# An antibody Fv against a DUF4258 domain-containing protein

The surface this antibody covered on its target, a DUF4258 domain-containing protein, consisted mostly of strands, bordered by loops and a helix. It mixed acidic and basic side chains with aromatic and aliphatic ones. Every structure and every change in binding described here was a computational estimate, not a measurement.

Target sequence: MKKNNPQGTVVFTLSEYTARKIINDLAENHTDRIRWSKHIKERMLERGVTTGQVLALLKSKRSVFREGPYLEINGDWKFNIKGMAAGSIIELSVAIKNHNDNPTSILITVWVH

Starting Fv: VH: QVQLQQSGTELVMPGASVKMSCKASGYNFLLYRIHWVKQRPGQGLEWIGSIDPVEDETSHNEKFKGKATLTVDESSSTAYMQLSSLTSEDSAVYFCSRRNRNNNAMAYWGQGTSVTVSS VL: DIVLTQSPAILSVSPGERVSFSCRASQNINNKLHWYQQRTNESPRLIIKYASESVSGIPSRFSGSGSGTDFTLSINSVESEDIADYYCQQTNKFPVTFGGGTKLELK

Backbone model:
């Protein structure tokens, strides 16, 4: 009954549930569609975060959304997720392109809590 | 708290170039596009373009392609706009802005950089 | 490009009056229309987002309505501090565009 009554948006938002399912699928089945920005690679080196930890968070069904998902003017959906990976709590900033048609992601940055 | 601190007033000669800055603080610079807006004296607001700091991806108002070049320096959390081939029509105040945390409304604005092109 | 047409260019009112600002879009932009206030020598300030949503810190006398192509900003009882220029802006797609503005002044 209460569908499509978004706060701060008009029509539809990409739900946390749907966003999580997309990144879970990308990390499980379509890693070739995950782009690792130069920025996240630098942060991973600086902060001691491994590829395995990032992928583990992307696969997690227990990750917590810290920001978004929200729609950029260019059509991308951006959000932050946070969770436990290999004994560390890490947070990722992610953008999803083409969320409803062969989605791809850009991993923006990471930090350790 | 989010702050956008812009560089100071520029007095320039016609035909020259000018590069102004917008230093961001209080948030993760990589998460948000920086937008640039022009306002000529006594006139309205005109969107110039924006830049995504992660990919250096830009979108411009067609009117400003070739006039305005947008760049970022992640290490200093600073966005730059360079205006080339200046004319009196480029005399204006230039603002940088950033969207709200959860939506595309522009909640944060720099104080503006005044450019005067003397003839 | 999406053109936003604001009318009138100037509103002259007395304190306490209700005023309305019009913004018309050249194509459907759903509710992705925002209103800004700009006082003399200041940066713009966001006052209404997504056509009708309130913004923290903005007096409740400001309200917005409309969707699609016709949008209205209202001040139900103008105060002297409301003297400013008002701009609508769309963020439905690039390029981002602003309306030409409406100047609110006291009689």
């Amino acid at each position: 009954m209460k569908k499509n009554n978004p706060q701060g948006t008009v029509v539809f938002t990409l739900s946390e549930y749907t966003a999580r399912k997309i990144i879970n699928d990308l990390a499980e089945n379509h890693t070739d569609r995950i782009r690792w920005s130069k920025h996240i690679k630098e942060r991973m080196l600086e902060r001691g975060v491994t590829t395995g930890q990032v992928l583990a968070l992307l696969k997690s069904k227990r990750s917590v959304f810290r920001e978004g998902p929200y729609l950029e003017i260019n059509g991308d959906w951006k959000f932050n997720i946070k969770g436990m990976a290999a004994g560390s709590i890490i947070e990722l900033s992610v953008a999803i392109k083409n969320h409803n048609d062969n989605p791809t992601s850009i991993l923006i940055t990471v930090w350790v809590h | 708290q989010v702050q956008l601190q812009q560089s100071g007033t520029e007095l320039v000669m016609p035909g020259a170039s000018v590069k102004m800055s917008c230093k961001a603080s209080g948030y993760n610079f990589l998460l948000y596009r920086i937008h640039w807006v022009k306002q000529r004296p006594g006139q309205g607001l005109e969107w110039i373009g924006s830049i995504d700091p992660v990919e250096d991806e830009t979108s411009h108002n067609e009117k400003f392609k070739g006039k305005a070049t947008l760049t970022v320096d992640e290490s200093s959390s600073t966005a730059y706009m360079q205006l080339s081939s200046l004319t009196s029509e480029d005399s204006a105040v230039y603002f940088c802005s950033r969207r709200n945390r959860n939506n595309n409304a522009m909640a944060y604005w720099g104080q503006g950089t005044s450019v005067t092109v003397s003839s | 490009d999406i053109v936003l047409t604001q009318s009138p260019a100037i509103l002259s009112v007395s304190p306490g009056e209700r005023v309305s600002f019009s913004c018309r879009a050249s194509q459907n932009i759903n509710n992705k229309l925002h209103w800004y206030q700009q006082r003399t020598n200041e940066s713009p300030r966001l006052i209404i987002k997504y056509a009708s949503e309130s913004v923290s810190g903005i007096p409740s006398r400001f309200s917005g309505s409309g969707s699609g192509t016709d949008f209205t900003l209202s001040i139900n009882s103008v105060e002297s501090e409301d003297i400013a220029d008002y701009y609508c802006q769309q963020t439905n797609k690039f390029p981002v565009t602003f309306g030409g503005g409406t100047k609110l002044e006291l009689k």

HC and LC mark the antibody's heavy and light chains, each numbered sequentially rather than by an antibody numbering scheme. Each variant was built on, and compared with, the best design so far, called the baseline.

## CDR-H3 beside target Tyr70

For the HC Arg99→His variant, the predicted strength of binding grew. The arginine had packed against target Tyr70, hydrogen-bonded to it and formed a salt bridge with target Glu72. Histidine kept only the packing, but HC Arg33 took over the bridge, and HC Asn102 reached target Glu67 and Gly68. The shorter side chain may have let these neighbours settle, and His99 entered the baseline.

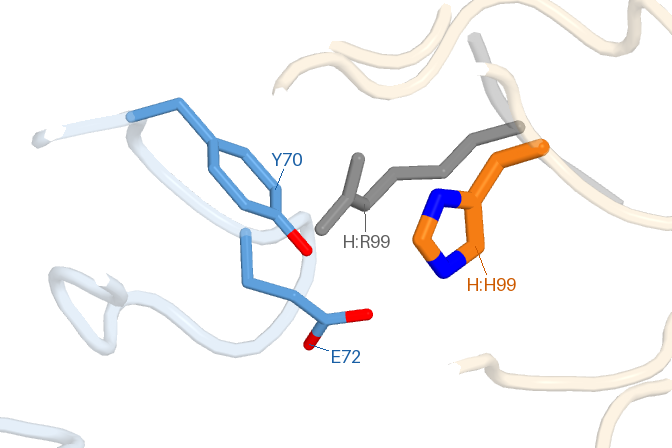
HC Arg99→His beside target Tyr70 and Glu72, with the old side chain gray, the new one orange and target residues blue. The close-ups each come from a single predicted structure, whose polar contacts are dashed; the text follows the consensus of the predictions, so the two can differ.

What HC Asn103→Gly did to predicted binding was improve it. Both residues only grazed target Tyr70, so contacts did not explain the gain. Glycine allows backbone angles that other residues resist, which may have eased the loop. It was carried forward.

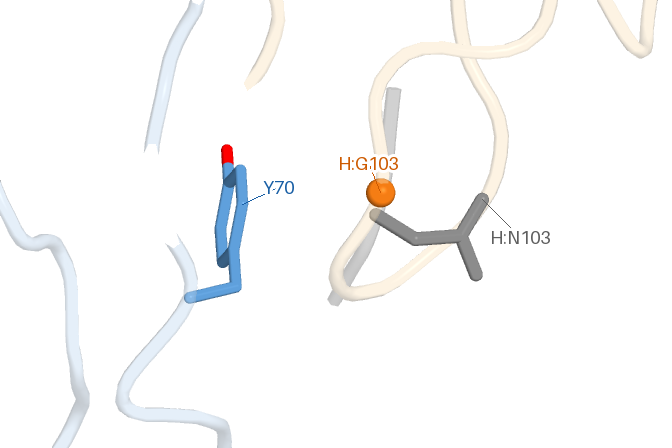
HC Asn103→Gly near target Tyr70.

## The heavy-chain loops around target His39, Glu67 and Glu72

Engineered into the baseline, HC Val54→Glu loosened modelled binding. This CDR-H2 valine had rested against target His39 and Ile108. Glutamate kept both contacts and added hydrogen bonds with target Ser37 and His39, while HC Glu57 lost its bond to target Asn74. The cost of placing a charge against a nonpolar surface perhaps outweighed the new bonds.

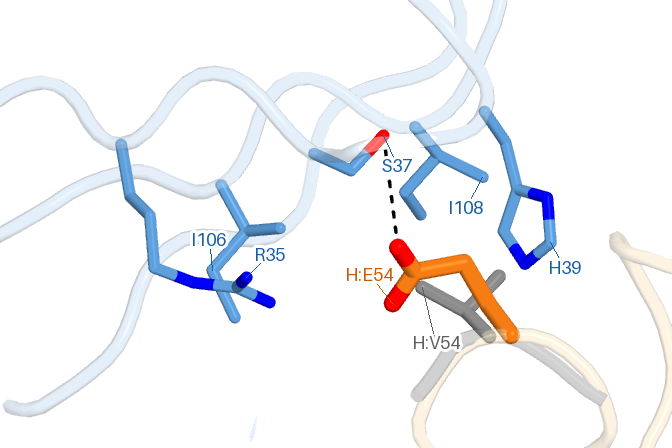
HC Val54→Glu among target Ser37, His39 and Ile108.

For HC Arg33→Glu, in CDR-H1, the prediction was sharply reduced binding. Arginine had paired with target Glu72, whereas this variant could not be placed reliably on the target. Repulsion between two carboxylates was a plausible cause.

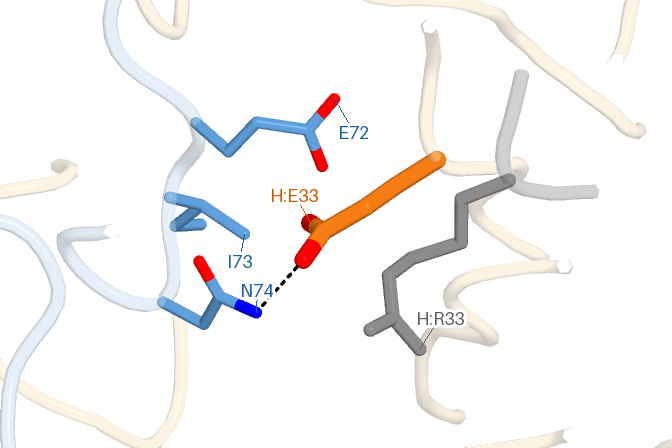
HC Arg33→Glu with target Glu72, Ile73 and Asn74.

Carrying HC Asn102→Gln, the binder was expected to attach far less firmly. The CDR-H3 asparagine had hydrogen-bonded to target Glu67 and the backbone of target Gly68, while lying against Glu67 and Tyr70. Glutamine retained only the Tyr70 contact. One extra methylene probably carried the same amide out of register with its partners.

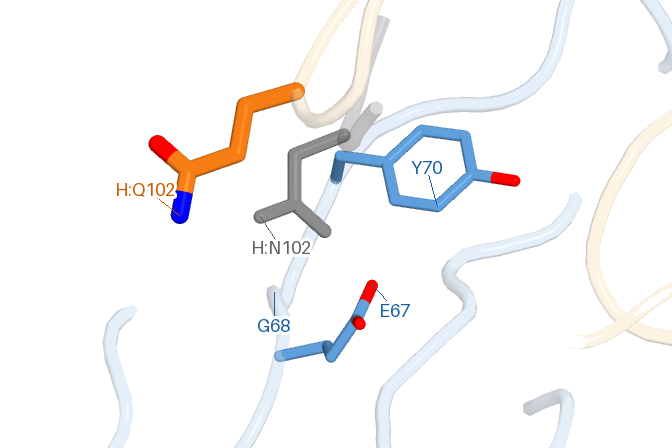
HC Asn102→Gln beside target Glu67, Gly68 and Tyr70.

For the HC Arg33→Asn variant, computed binding strength shrank greatly. No dependable bound arrangement emerged. Because asparagine is neutral, the result suggested that losing the salt bridge to target Glu72 was costly even without added repulsion.

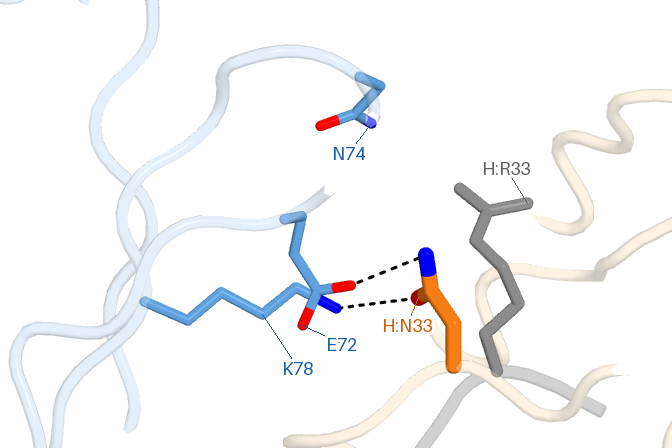
HC Arg33→Asn with target Glu72, Asn74 and Lys78.

What HC Val54→Glu and LC Phe94→Leu together did to predicted binding was reduce it severely. This time the glutamate only skimmed target Ser37, Lys38 and His39, giving up valine's packing on target Ile108. In CDR-L3, phenylalanine had covered target Ile73 and Asn74, but the smaller leucine reached only Ile73. The drop exceeded that for Glu54 alone, suggesting a further cost from leucine in this pairing.

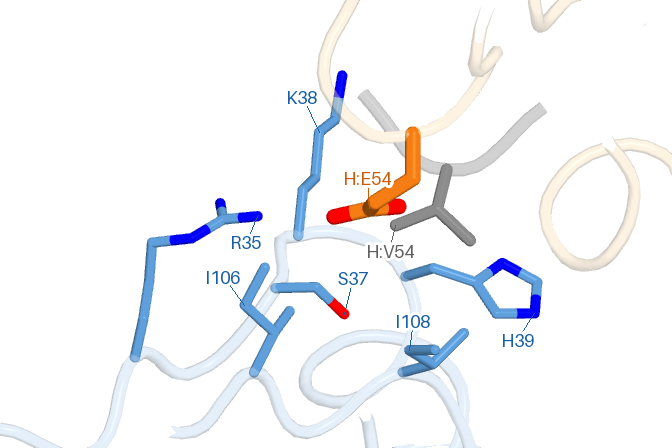
HC Val54→Glu near target Ser37, Lys38, His39 and Ile108.

Introduced into the baseline, HC Arg33→Tyr greatly weakened modelled binding. The antibody's position on the target again became uncertain. Tyrosine offered bulk and a hydrogen-bond donor, but apparently neither could replace a positive charge opposite target Glu72.

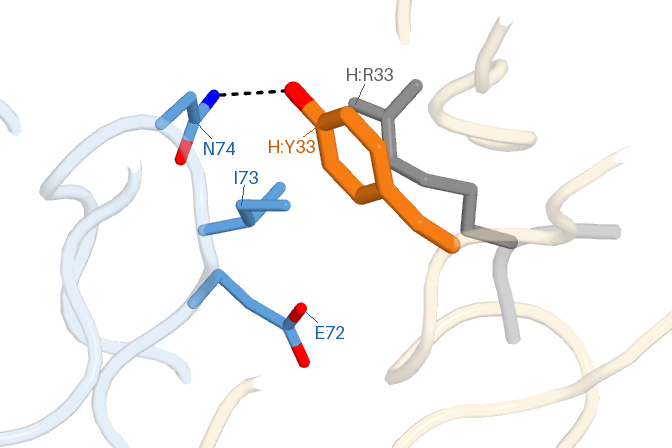
HC Arg33→Tyr with target Glu72, Ile73 and Asn74.

## The middle of CDR-H3

HC Arg101→Pro came paired with HC Gly103→Asn, and the prediction was much weaker binding. Arg101 had lain against target Glu67 and formed a salt bridge with it, while Gly103 had brushed target Tyr70. The variant's contacts were too uncertain to read. Proline removed a charge and constrained the backbone, and asparagine reversed an earlier favorable substitution, so either could have contributed.

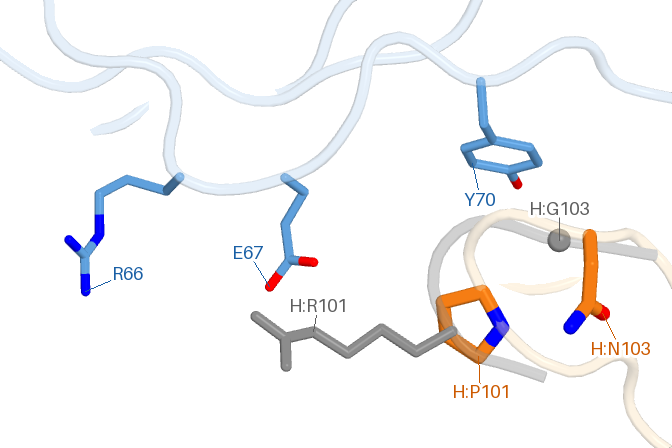
HC Arg101→Pro and HC Gly103→Asn, laid onto the earlier design's pose, near target Arg66, Glu67 and Tyr70.

With HC Gly103→Thr, the binder was expected to hold less firmly. Threonine found no lasting partner on the target, and neighbouring HC Asn102 lost its hydrogen bond and packing with target Glu67. Like asparagine, the branched threonine may have restricted a loop shape that glycine allowed.

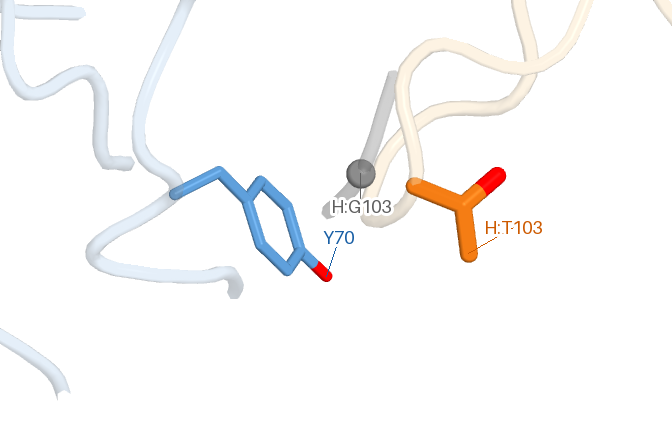
HC Gly103→Thr near target Tyr70.

## CDR-H1 between target Trp111 and the glutamates

For the variant combining HC Asn28→Val and HC Arg33→Leu, predicted binding strength fell steeply. Asn28 had only grazed target Thr109, and valine made similarly faint contact with target Thr109 and Trp111. Leucine lay against target Glu72 and Asn74 without a salt bridge, and the antibody shifted, losing packing on target His39. The missing charge fitted the other results at position 33, although the two substitutions were not separated.

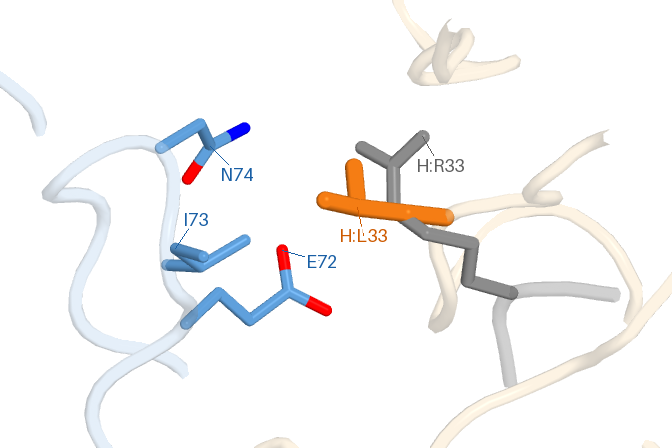
HC Arg33→Leu beside target Glu72, Ile73 and Asn74.

The joint effect of HC Asn28→Thr and HC Tyr32→Arg on computed binding was to improve it. Threonine packed against target Trp111, and arginine formed a salt bridge with target Glu67 where tyrosine had made no consistent contact. HC Arg101 gained a hydrogen bond to the backbone of target Arg66, although HC Asn102 released target Glu67 and HC Val54 left target His39. Either the new packing or the new charge pair could have helped, and both substitutions joined the baseline.

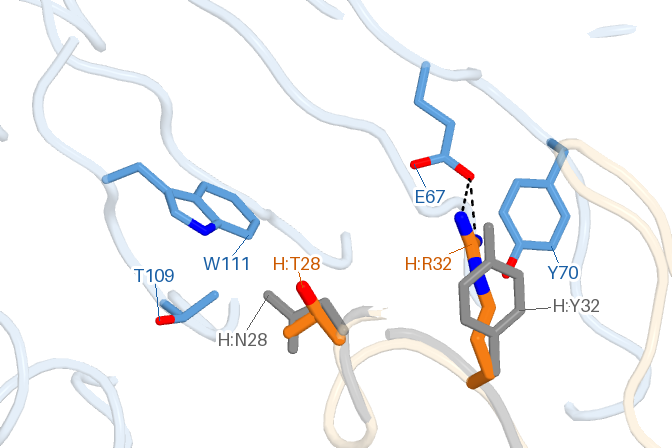
HC Tyr32→Arg and HC Asn28→Thr with target Glu67, Tyr70, Thr109 and Trp111.

Built into this baseline, HC Leu31→Lys and LC Asn92→Ala loosened predicted binding. Lysine preserved leucine's packing on target Trp111 and added a salt bridge to target Glu67, while LC position 92, in CDR-L3, stayed at the fringe of target Ile73. These contacts did not explain the loss. With HC Arg32 and Arg101 already at Glu67, a third positive charge may have crowded the site, but the alanine could not be ruled out.

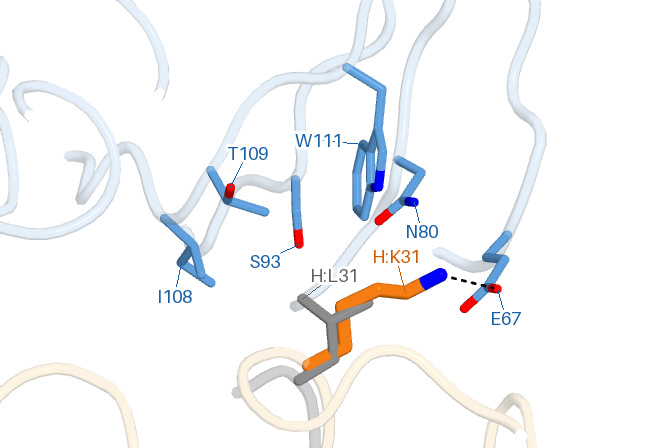
HC Leu31→Lys near target Glu67, Ser93 and Trp111.

For HC Arg33→Lys, the prediction was reduced binding. Lysine kept the salt bridge to target Glu72, which may explain why it cost less than the other replacements here. Despite some new contacts nearby, HC Asp52 lost its bridge to target Lys78 and HC Glu57 its hydrogen bond to target Asn74. Arginine's longer reach and broad guanidinium group seemed to support this polar network better.

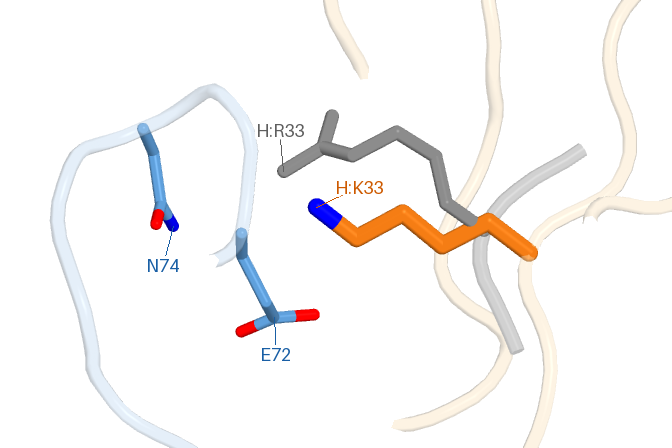
HC Arg33→Lys beside target Glu72 and Asn74.

Carrying HC Leu31→Asn, the binder was expected to attach less firmly. Asparagine traded leucine's packing on target Trp111 for a hydrogen bond to target Ser93. Polar groups must give up water to pair, so the new bond probably repaid less than the nonpolar contact had provided.

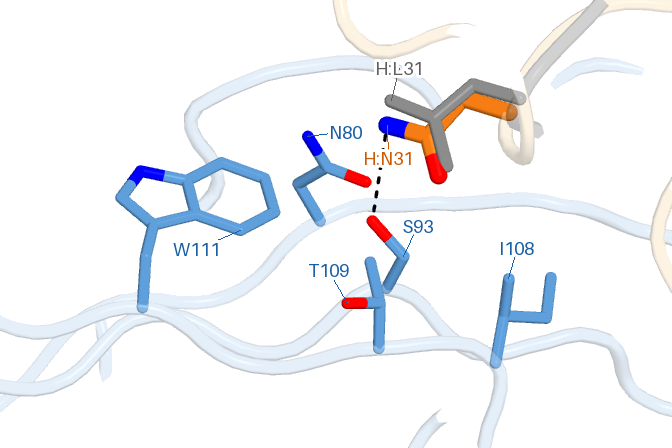
HC Leu31→Asn near target Ser93, Ile108 and Trp111.

## The whole interface

The best design carried HC Asn28→Thr, Tyr32→Arg, Arg99→His and Asn103→Gly, with the LC unchanged. It was predicted to bind far better than the starting Fv, through a confidently modelled interface.

Final Fv: VH: QVQLQQSGTELVMPGASVKMSCKASGYTFLLRRIHWVKQRPGQGLEWIGSIDPVEDETSHNEKFKGKATLTVDESSSTAYMQLSSLTSEDSAVYFCSRHNRNGNAMAYWGQGTSVTVSS VL: DIVLTQSPAILSVSPGERVSFSCRASQNINNKLHWYQQRTNESPRLIIKYASESVSGIPSRFSGSGSGTDFTLSINSVESEDIADYYCQQTNKFPVTFGGGTKLELK

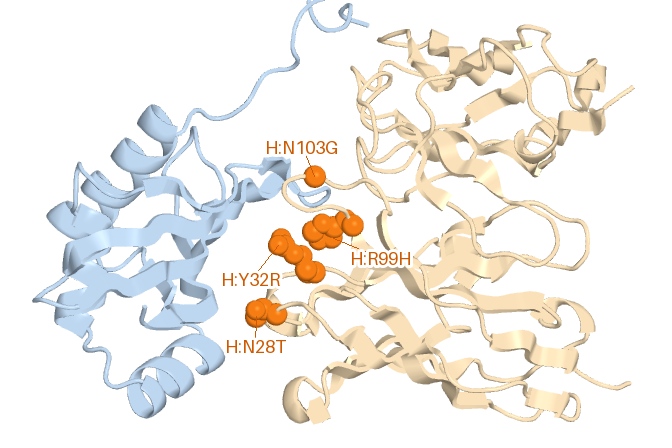
The final complex, with the target pale blue, the binder pale orange and side chains that differ from the start as orange spheres.

The predictions favored arginines opposite the target's acidic strand residues: HC Arg33 at target Glu72, and HC Arg32 and Arg101 at target Glu67. They favored uncharged packing partners elsewhere, with HC Thr28 and Leu31 on target Trp111, HC Val54 on target Ile108, and LC Phe94 over target Ile73 and Asn74. Support for Thr28, Arg32, Arg101 and Phe94 came only from paired substitutions. In CDR-H3, the preferred set was His99 against target Tyr70, the short amide of Asn102 at the backbone of target Gly68, and a flexible Gly103. HC Asp52, Glu55 and Glu74 formed salt bridges with target Lys78, Arg35 and Arg43, respectively, but were never varied.

The predictions argued against replacing HC Arg33, even with lysine, lengthening HC Asn102 or giving HC Gly103 a side chain. They also disfavored polar or charged residues at HC positions 31 and 54, even when these brought new hydrogen bonds.